# Weighing mutations in a minibinder against a DUF3024 protein

The target is a DUF3024 domain-containing protein from Streptosporangiales, or possibly one domain of it.

Target sequence: MSVRTRAYCERGDSVEDPTSEDLGRLVSGLTRGNRFVIVERLDAANSEYYMQAYLRDDGAYWLEYRNGGADAHFQTTCLTPQVLKRVFTMWRYSMPGWLDWFVWQPWPHDPDARDTEV

Starting 69-residue binder: QSMKDFYEELIELAKSFKNKKLSEWAIKFLKKHFERYENMDPDNEVIANDIADLMGIFKDLLEKAKAKQ

Predicted starting complex, target first:
């Protein structure tokens, strides 16, 4: 069976076709020294399909997804690791419905601009 | 047996949807993951827990979708 997804974090831990327990563990490992977790689809035609969580200094998370290109790349705030685990699990298994949980904004053209938005 | 009962409950919920494309998709999703459960090593707690978690998440999804119809 070919690997269809992969999750990894800043520290370099990686899991192919992660379970919800794997995703929960990766999210729980977010710290100031390990700030992001990414889940990506490997069976897509390119690397344009992923979801990322980034731990903010205030303890909340930037949550973003990219669904095929810059015109389908959005970000929001997620407040708890429990919700992160659930959204990553839903995205990993291609479940719909998580879009309605958040107010999504387009991703900034400059990644550094995220820190300067009001 | 409780996973089978849970699966059958969710299948009936999916069948009750007015949107038949959504109903068909939900039934396909449920069948796929119940087959994973039936075909797994019975002692594999990791995979059993994963399927239980995703089925629980999927139940919440179906209930919310039903409430909107």
């Amino acid at each position: 069976m070919s690997v269809r997804t992969r999750a990894y974090c800043e520290r370099g831990d990686s899991v192919e076709d992660p379970t919800s327990e794997d995703l929960g563990r990766l999210v729980s490992g977010l710290t100031r020294g390990n700030r992001f977790v990414i889940v990506e689809r490997l069976d897509a035609a390119n690397s344009e399909y992923y979801m990322q969580a980034y731990l903010r200094d205030d303890g909340a998370y930037w949550l973003e997804y990219r669904n095929g290109g810059a015109d389908a790349h959005f970000q929001t705030t997620c407040l708890t690791p429990q919700v992160l685990k659930r959204v990553f699990t839903m995205w990993r298994y291609s479940m719909p419905g998580w879009l309605d949980w958040f107010v999504w904004q387009p991703w900034p053209h400059d990644p550094d601009a995220r820190d300067t938005e009001v | 047996q409780s996973m089978k009962d849970f699966y059958e409950e969710l299948i009936e919920l999916a069948k009750s949807f007015k949107n038949k494309k959504l109903s068909e998709w939900a039934i396909k999703f449920l069948k796929k993951h119940f087959e994973r459960y039936e075909n797994m090593d019975p002692d594999n707690e990791v995979i059993a827990n994963d399927i239980a978690d995703l089925m629980g998440i999927f139940k919440d999804l179906l209930e919310k979708a039903k409430a909107k119809q």

The site includes the target's helical Ser20, Arg86, Thr89, Met90 and Tyr93 and its loop residues Thr19, Met95 and Pro96. All structures and binding outcomes here are computed, not measured. Each candidate mutates the baseline, the best binder so far.

## 1. I47Y+I57R

Binder Ile47 makes no steady contact, while Ile57 rests against target Arg86, Thr89, Met90 and Met95. Would I47Y+I57R likely compromise the binder's hold?

Prediction: Yes, likely so. No reliable pose emerges. Charge may suit the methionines poorly, but neither mutation is tested alone.

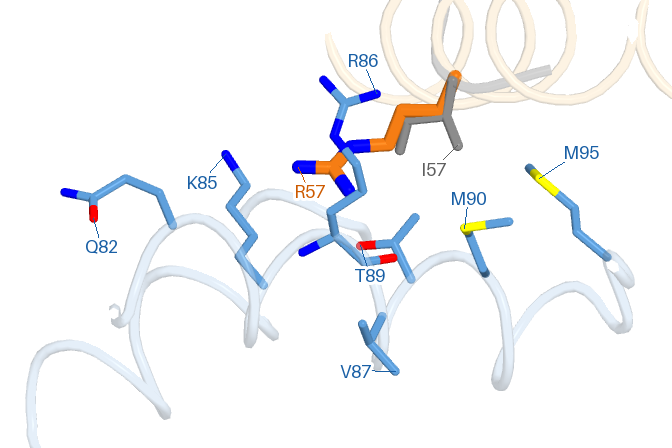
I57R overlaid on the baseline pose near target Arg86, Thr89, Met90 and Met95, with the old side chain gray, the new orange and target residues blue. The close-ups each come from a single predicted structure, whose polar contacts are dashed; some don't hold up in repeat predictions, and the text doesn't count them.

## 2. K31T

Binder Lys31, in helix 2, has no steady target contact. Gain, loss or no change from K31T?

Prediction: Gain, and K31T joins the baseline. Thr31 also lacks steady contact, so the cause is unclear. Elsewhere, binder Asp50 gains a hydrogen bond to target Ser20, while Phe29 loses packing against target Tyr93, and Leu61 against target Pro96.

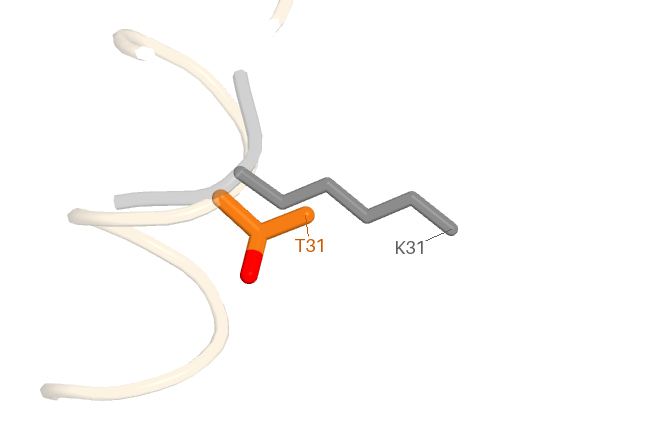
K31T, with no target residue close enough to show.

## 3. G56Q+I57L

Binder Gly56 grazes target Arg86, and Ile57 meets the target's methionines. Does G56Q+I57L weaken or strengthen the grip?

Prediction: It weakens it greatly, leaving no dependable pose. Leucine is still hydrophobic, so its different shape or the added glutamine may be responsible.

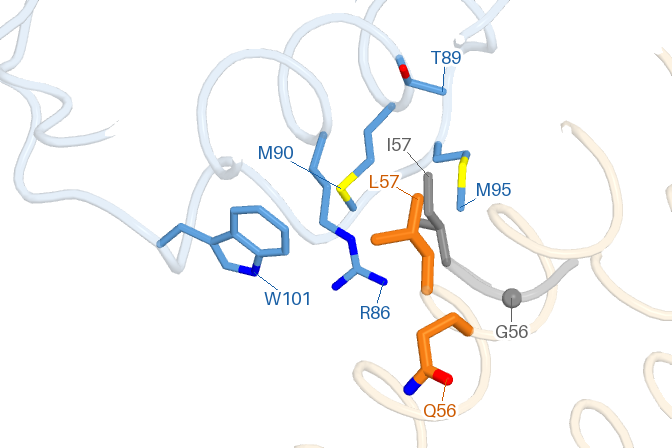
G56Q+I57L overlaid on the baseline pose near target Arg86, Met90 and Met95.

## 4. D50E+I57T

Binder Asp50 touches target Thr19 and hydrogen-bonds to target Ser20 and Tyr93; Ile57 supplies nonpolar packing. If we make D50E+I57T, do we lose affinity?

Prediction: Yes, modelled affinity falls sharply, and placement becomes uncertain. Glutamate may overreach the hydrogen-bond partners, and threonine offers less nonpolar surface.

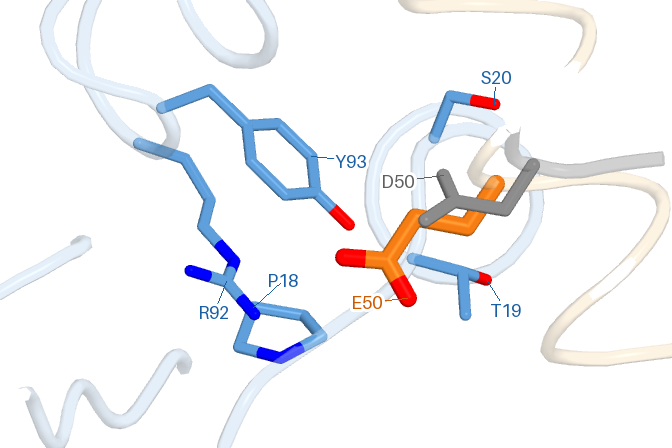
D50E overlaid on the baseline pose near target Thr19, Ser20 and Tyr93.

## 5. F29L+D50E

Binder Phe29 leans on target Met95, and Asp50 links target Ser20 and Tyr93. Would you expect F29L+D50E to loosen the hold?

Prediction: Yes, considerably, with no convincing pose. A second loss involving D50E casts suspicion on glutamate without isolating it.

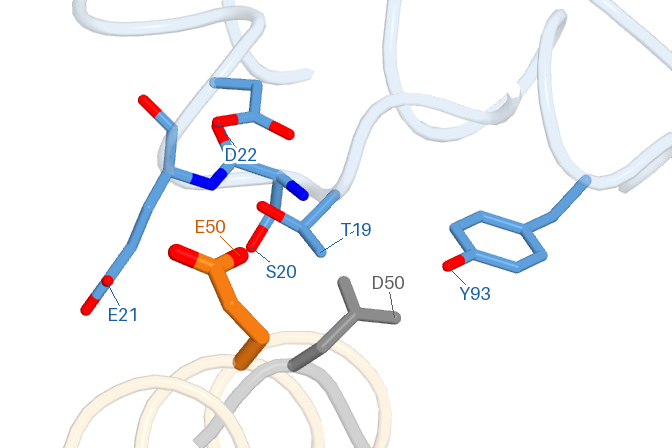
D50E overlaid on the baseline pose near target Ser20, Glu21 and Tyr93.

## 6. R36L+I57S

Binder Arg36 brushes target Tyr93, and Ile57 covers target Met90 and Met95. Is R36L+I57S at least as good as the baseline?

Prediction: No, it falls far short and cannot be placed reliably. Small, polar serine plausibly leaves the methionines uncovered, though R36L may contribute.

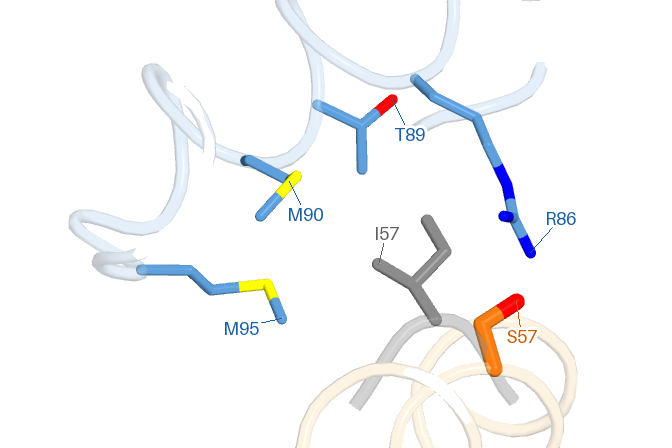
I57S overlaid on the baseline pose near target Thr89, Met90 and Met95.

## 7. L54V+F58A

In binder helix 3, Leu54 contacts target Tyr93 and Phe58 contacts target Met95. Would L54V+F58A likely compromise the hold?

Prediction: Unlikely; it probably tightens greatly, and both mutations enter the baseline. Val54 still meets target Tyr93, now rejoined by binder Phe29, while Ala58 only skims target Met95. Binder Asp50 and Asp53 each lose hydrogen bonding to target Ser20, though Asp50 still reaches its backbone. Less bulk may let the helix seat better.

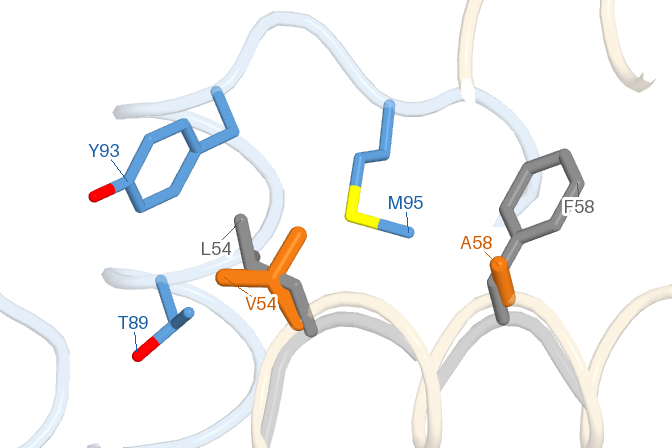
L54V+F58A beside target Thr89, Tyr93 and Met95.

## 8. L61I

Binder Leu61 now lies against target Met90, Met95 and Pro96. Gain, loss or no change from L61I?

Prediction: Gain, and L61I is carried forward. Ile61 keeps the same partners, suggesting that branching nearer the backbone fits this nonpolar patch better.

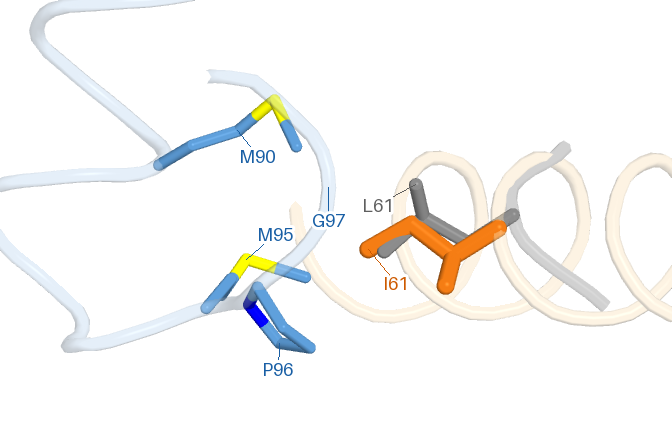
L61I beside target Met90, Met95 and Pro96.

## 9. G56T

Binder Gly56 now has no steady contact. Does G56T weaken or strengthen the grip?

Prediction: Neither; the grip is essentially unchanged, and the baseline keeps glycine. Thr56 finds no lasting partner either, which probably explains the tolerance.

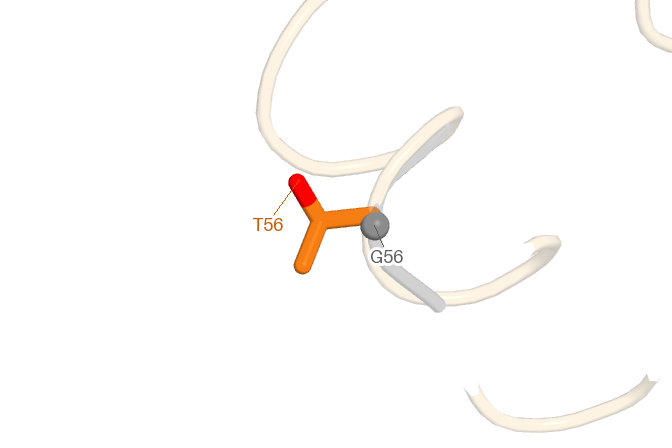
G56T, with no target residue close enough to show.

## 10. I61N

Binder Ile61 sits against target Met90, Met95 and Pro96. If we make I61N, do we lose affinity?

Prediction: Yes, computed affinity falls steeply, although binder Asp50 gains packing against target Tyr93. Asn61 only grazes the former partners and target Trp101. A polar amide seems a poor replacement for hydrocarbon here.

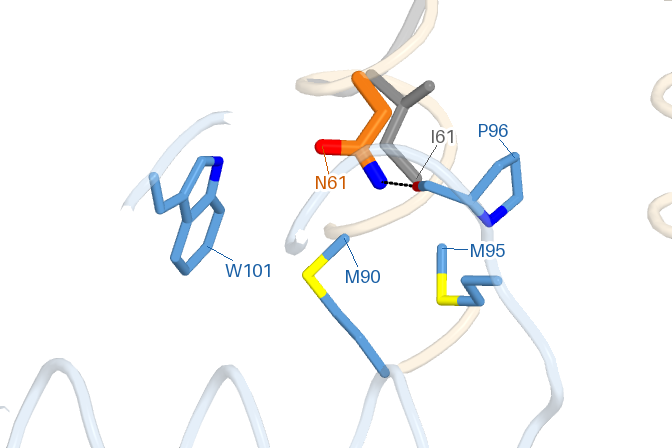
I61N beside target Met90, Met95, Pro96 and Trp101.

## 11. W25T+D53T

Binder Trp25 covers target Met95 and Pro96, and Asp53 touches target Ser20. Would you expect W25T+D53T to loosen the hold?

Prediction: Yes, greatly, despite added contacts from binder Asp50. Thr53 still touches target Ser20, but Thr25 reaches only target Pro96. Losing the broad indole ring is the likelier cause.

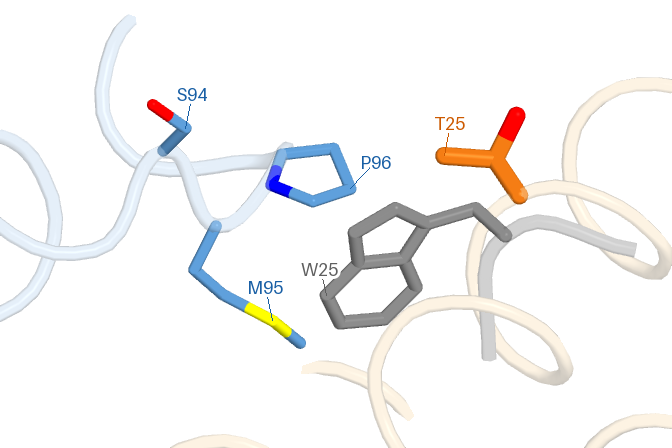
W25T beside target Ser94, Met95 and Pro96.

## 12. D53N+I61H

Binder Asp53 adjoins target Ser20, and Ile61 contacts target Met90, Met95 and Pro96. Does D53N+I61H clear the bar set by the baseline?

Prediction: No, it falls far short. Binder Asn53 and Asp50 gain hydrogen bonds to target Ser20, but His61 retains only target Pro96. Lost methionine packing probably outweighs those bonds.

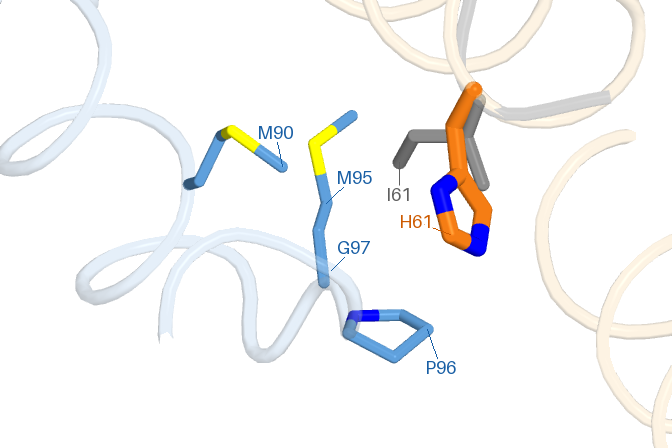
I61H beside target Met90, Met95 and Pro96.

## 13. V46A

Binder Val46 lightly brushes target Thr19. Would V46A likely compromise the hold?

Prediction: Unlikely; it stays about the same, and the baseline keeps valine. Ala46 gives up that apparently dispensable contact, while binder Asp50 gains packing against target Tyr93.

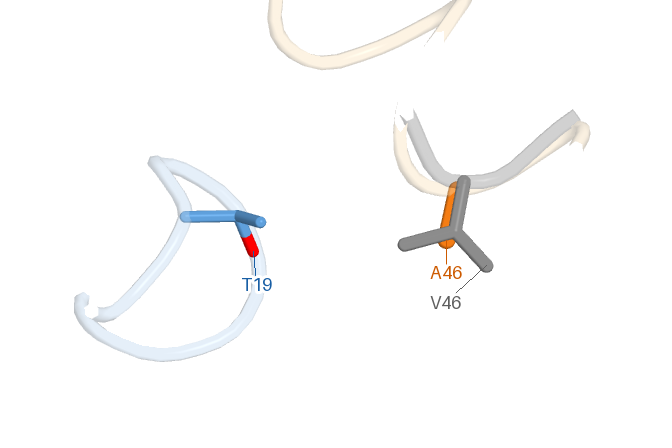
V46A beside target Thr19.

## 14. D53L+V54W

Binder Asp53 meets target Ser20, and Val54 meets target Tyr93. Gain, loss or no change from D53L+V54W?

Prediction: A large loss, with no trustworthy pose. Tryptophan may crowd the tyrosine, and leucine may suit the polar serine poorly.

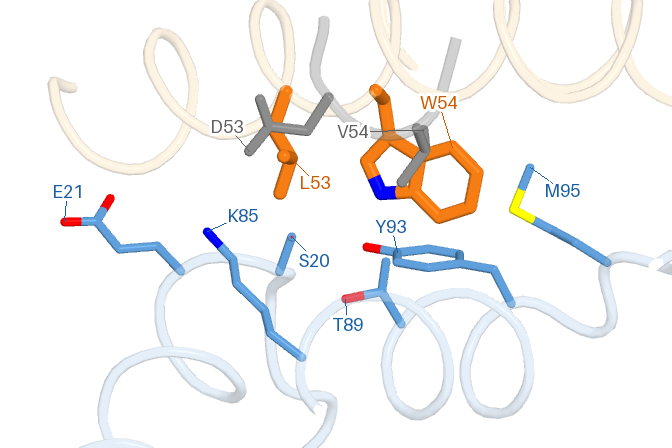
D53L+V54W overlaid on the baseline pose near target Ser20, Thr89 and Tyr93.

## 15. I47Y+A58V

Binder Ile47 just reaches target Thr19, as Ala58 does target Met95. Does I47Y+A58V weaken or strengthen the grip?

Prediction: It weakens it greatly. Neither new residue makes steady contact. Binder Val54 picks up target Met95, and Asp53 trades packing for a hydrogen bond with target Ser20. These contacts do not explain the loss; added bulk may shift the helix.

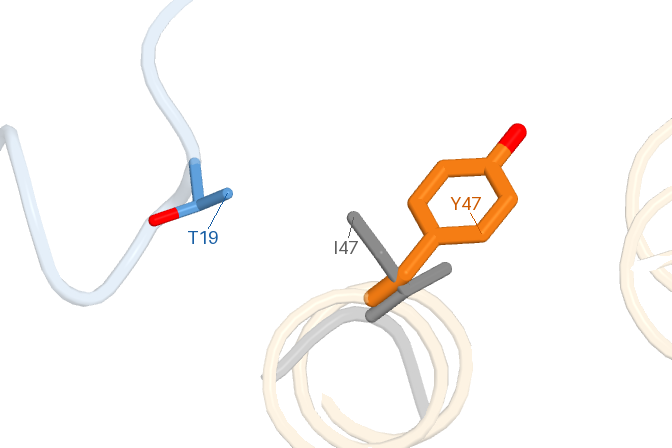
I47Y beside target Thr19.

## 16. D50Y+I61V

Binder Asp50 hydrogen-bonds to target Tyr93 and the target's Ser20 backbone; Ile61 covers the methionine patch. If we make D50Y+I61V, do we lose affinity?

Prediction: Yes, expected affinity drops heavily, and the pose is unresolved. Tyrosine probably cannot reproduce aspartate's bonds, and valine may underfill the patch.

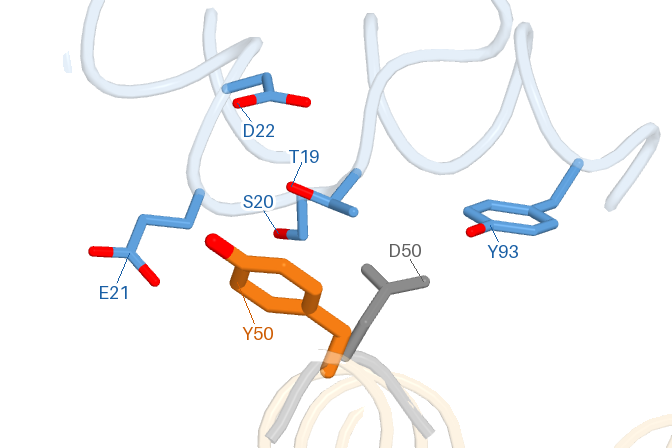
D50Y overlaid on the baseline pose near target Thr19, Ser20 and Tyr93.

## 17. F17I+V54L

Binder Phe17, in a loop, has no steady contact, while Val54 rests on target Tyr93. Would you expect F17I+V54L to loosen the hold?

Prediction: No, it tightens, and both mutations are kept. Ile17 stays off the target, and Leu54 meets the same tyrosine, perhaps more snugly. Leucine's return hints that F58A drove candidate 7's gain, although neither pair is separated.

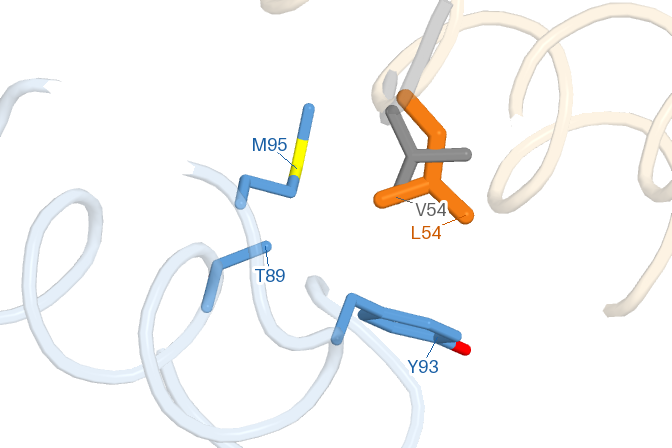
V54L beside target Thr89, Tyr93 and Met95.

## What this target wants from a binder

The best design is candidate 17, which carries F17I+K31T+F58A+L61I. It is predicted to bind far better than the start, with a confidently modelled interface.

Final sequence: QSMKDFYEELIELAKSIKNKKLSEWAIKFLTKHFERYENMDPDNEVIANDIADLMGIAKDILEKAKAKQ

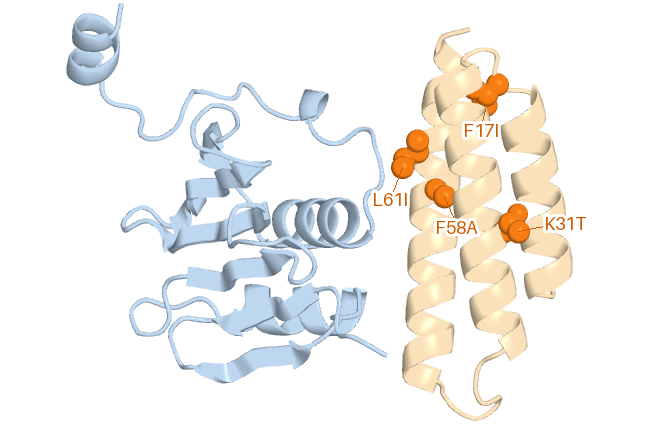
The final complex, with the target pale blue, the binder pale orange and side chains that differ from the start as orange spheres.

The predictions favor nonpolar cover for target Met90, Met95 and Pro96, supplied by binder Ile57, Ile61 and Trp25. The evidence is cleanest at 61, where isoleucine beats leucine and far outdoes asparagine. Binder Phe29, His33 and Leu54 surround target Tyr93.

Among polar contacts, the favored designs keep short, acidic Asp50 bonded to target Tyr93 and the target's Ser20 backbone, with binder Asp53 alongside. Binder Asp60 forms a salt bridge with target Arg86, though no candidate tests it.

The predictions also favor small alanine at binder position 58 and, for unclear reasons, threonine at 31. They argue against polar residues at 61 and, on the weaker evidence of paired mutations, against replacing Trp25, Asp50 or Ile57 or placing large rings at 54 or 58.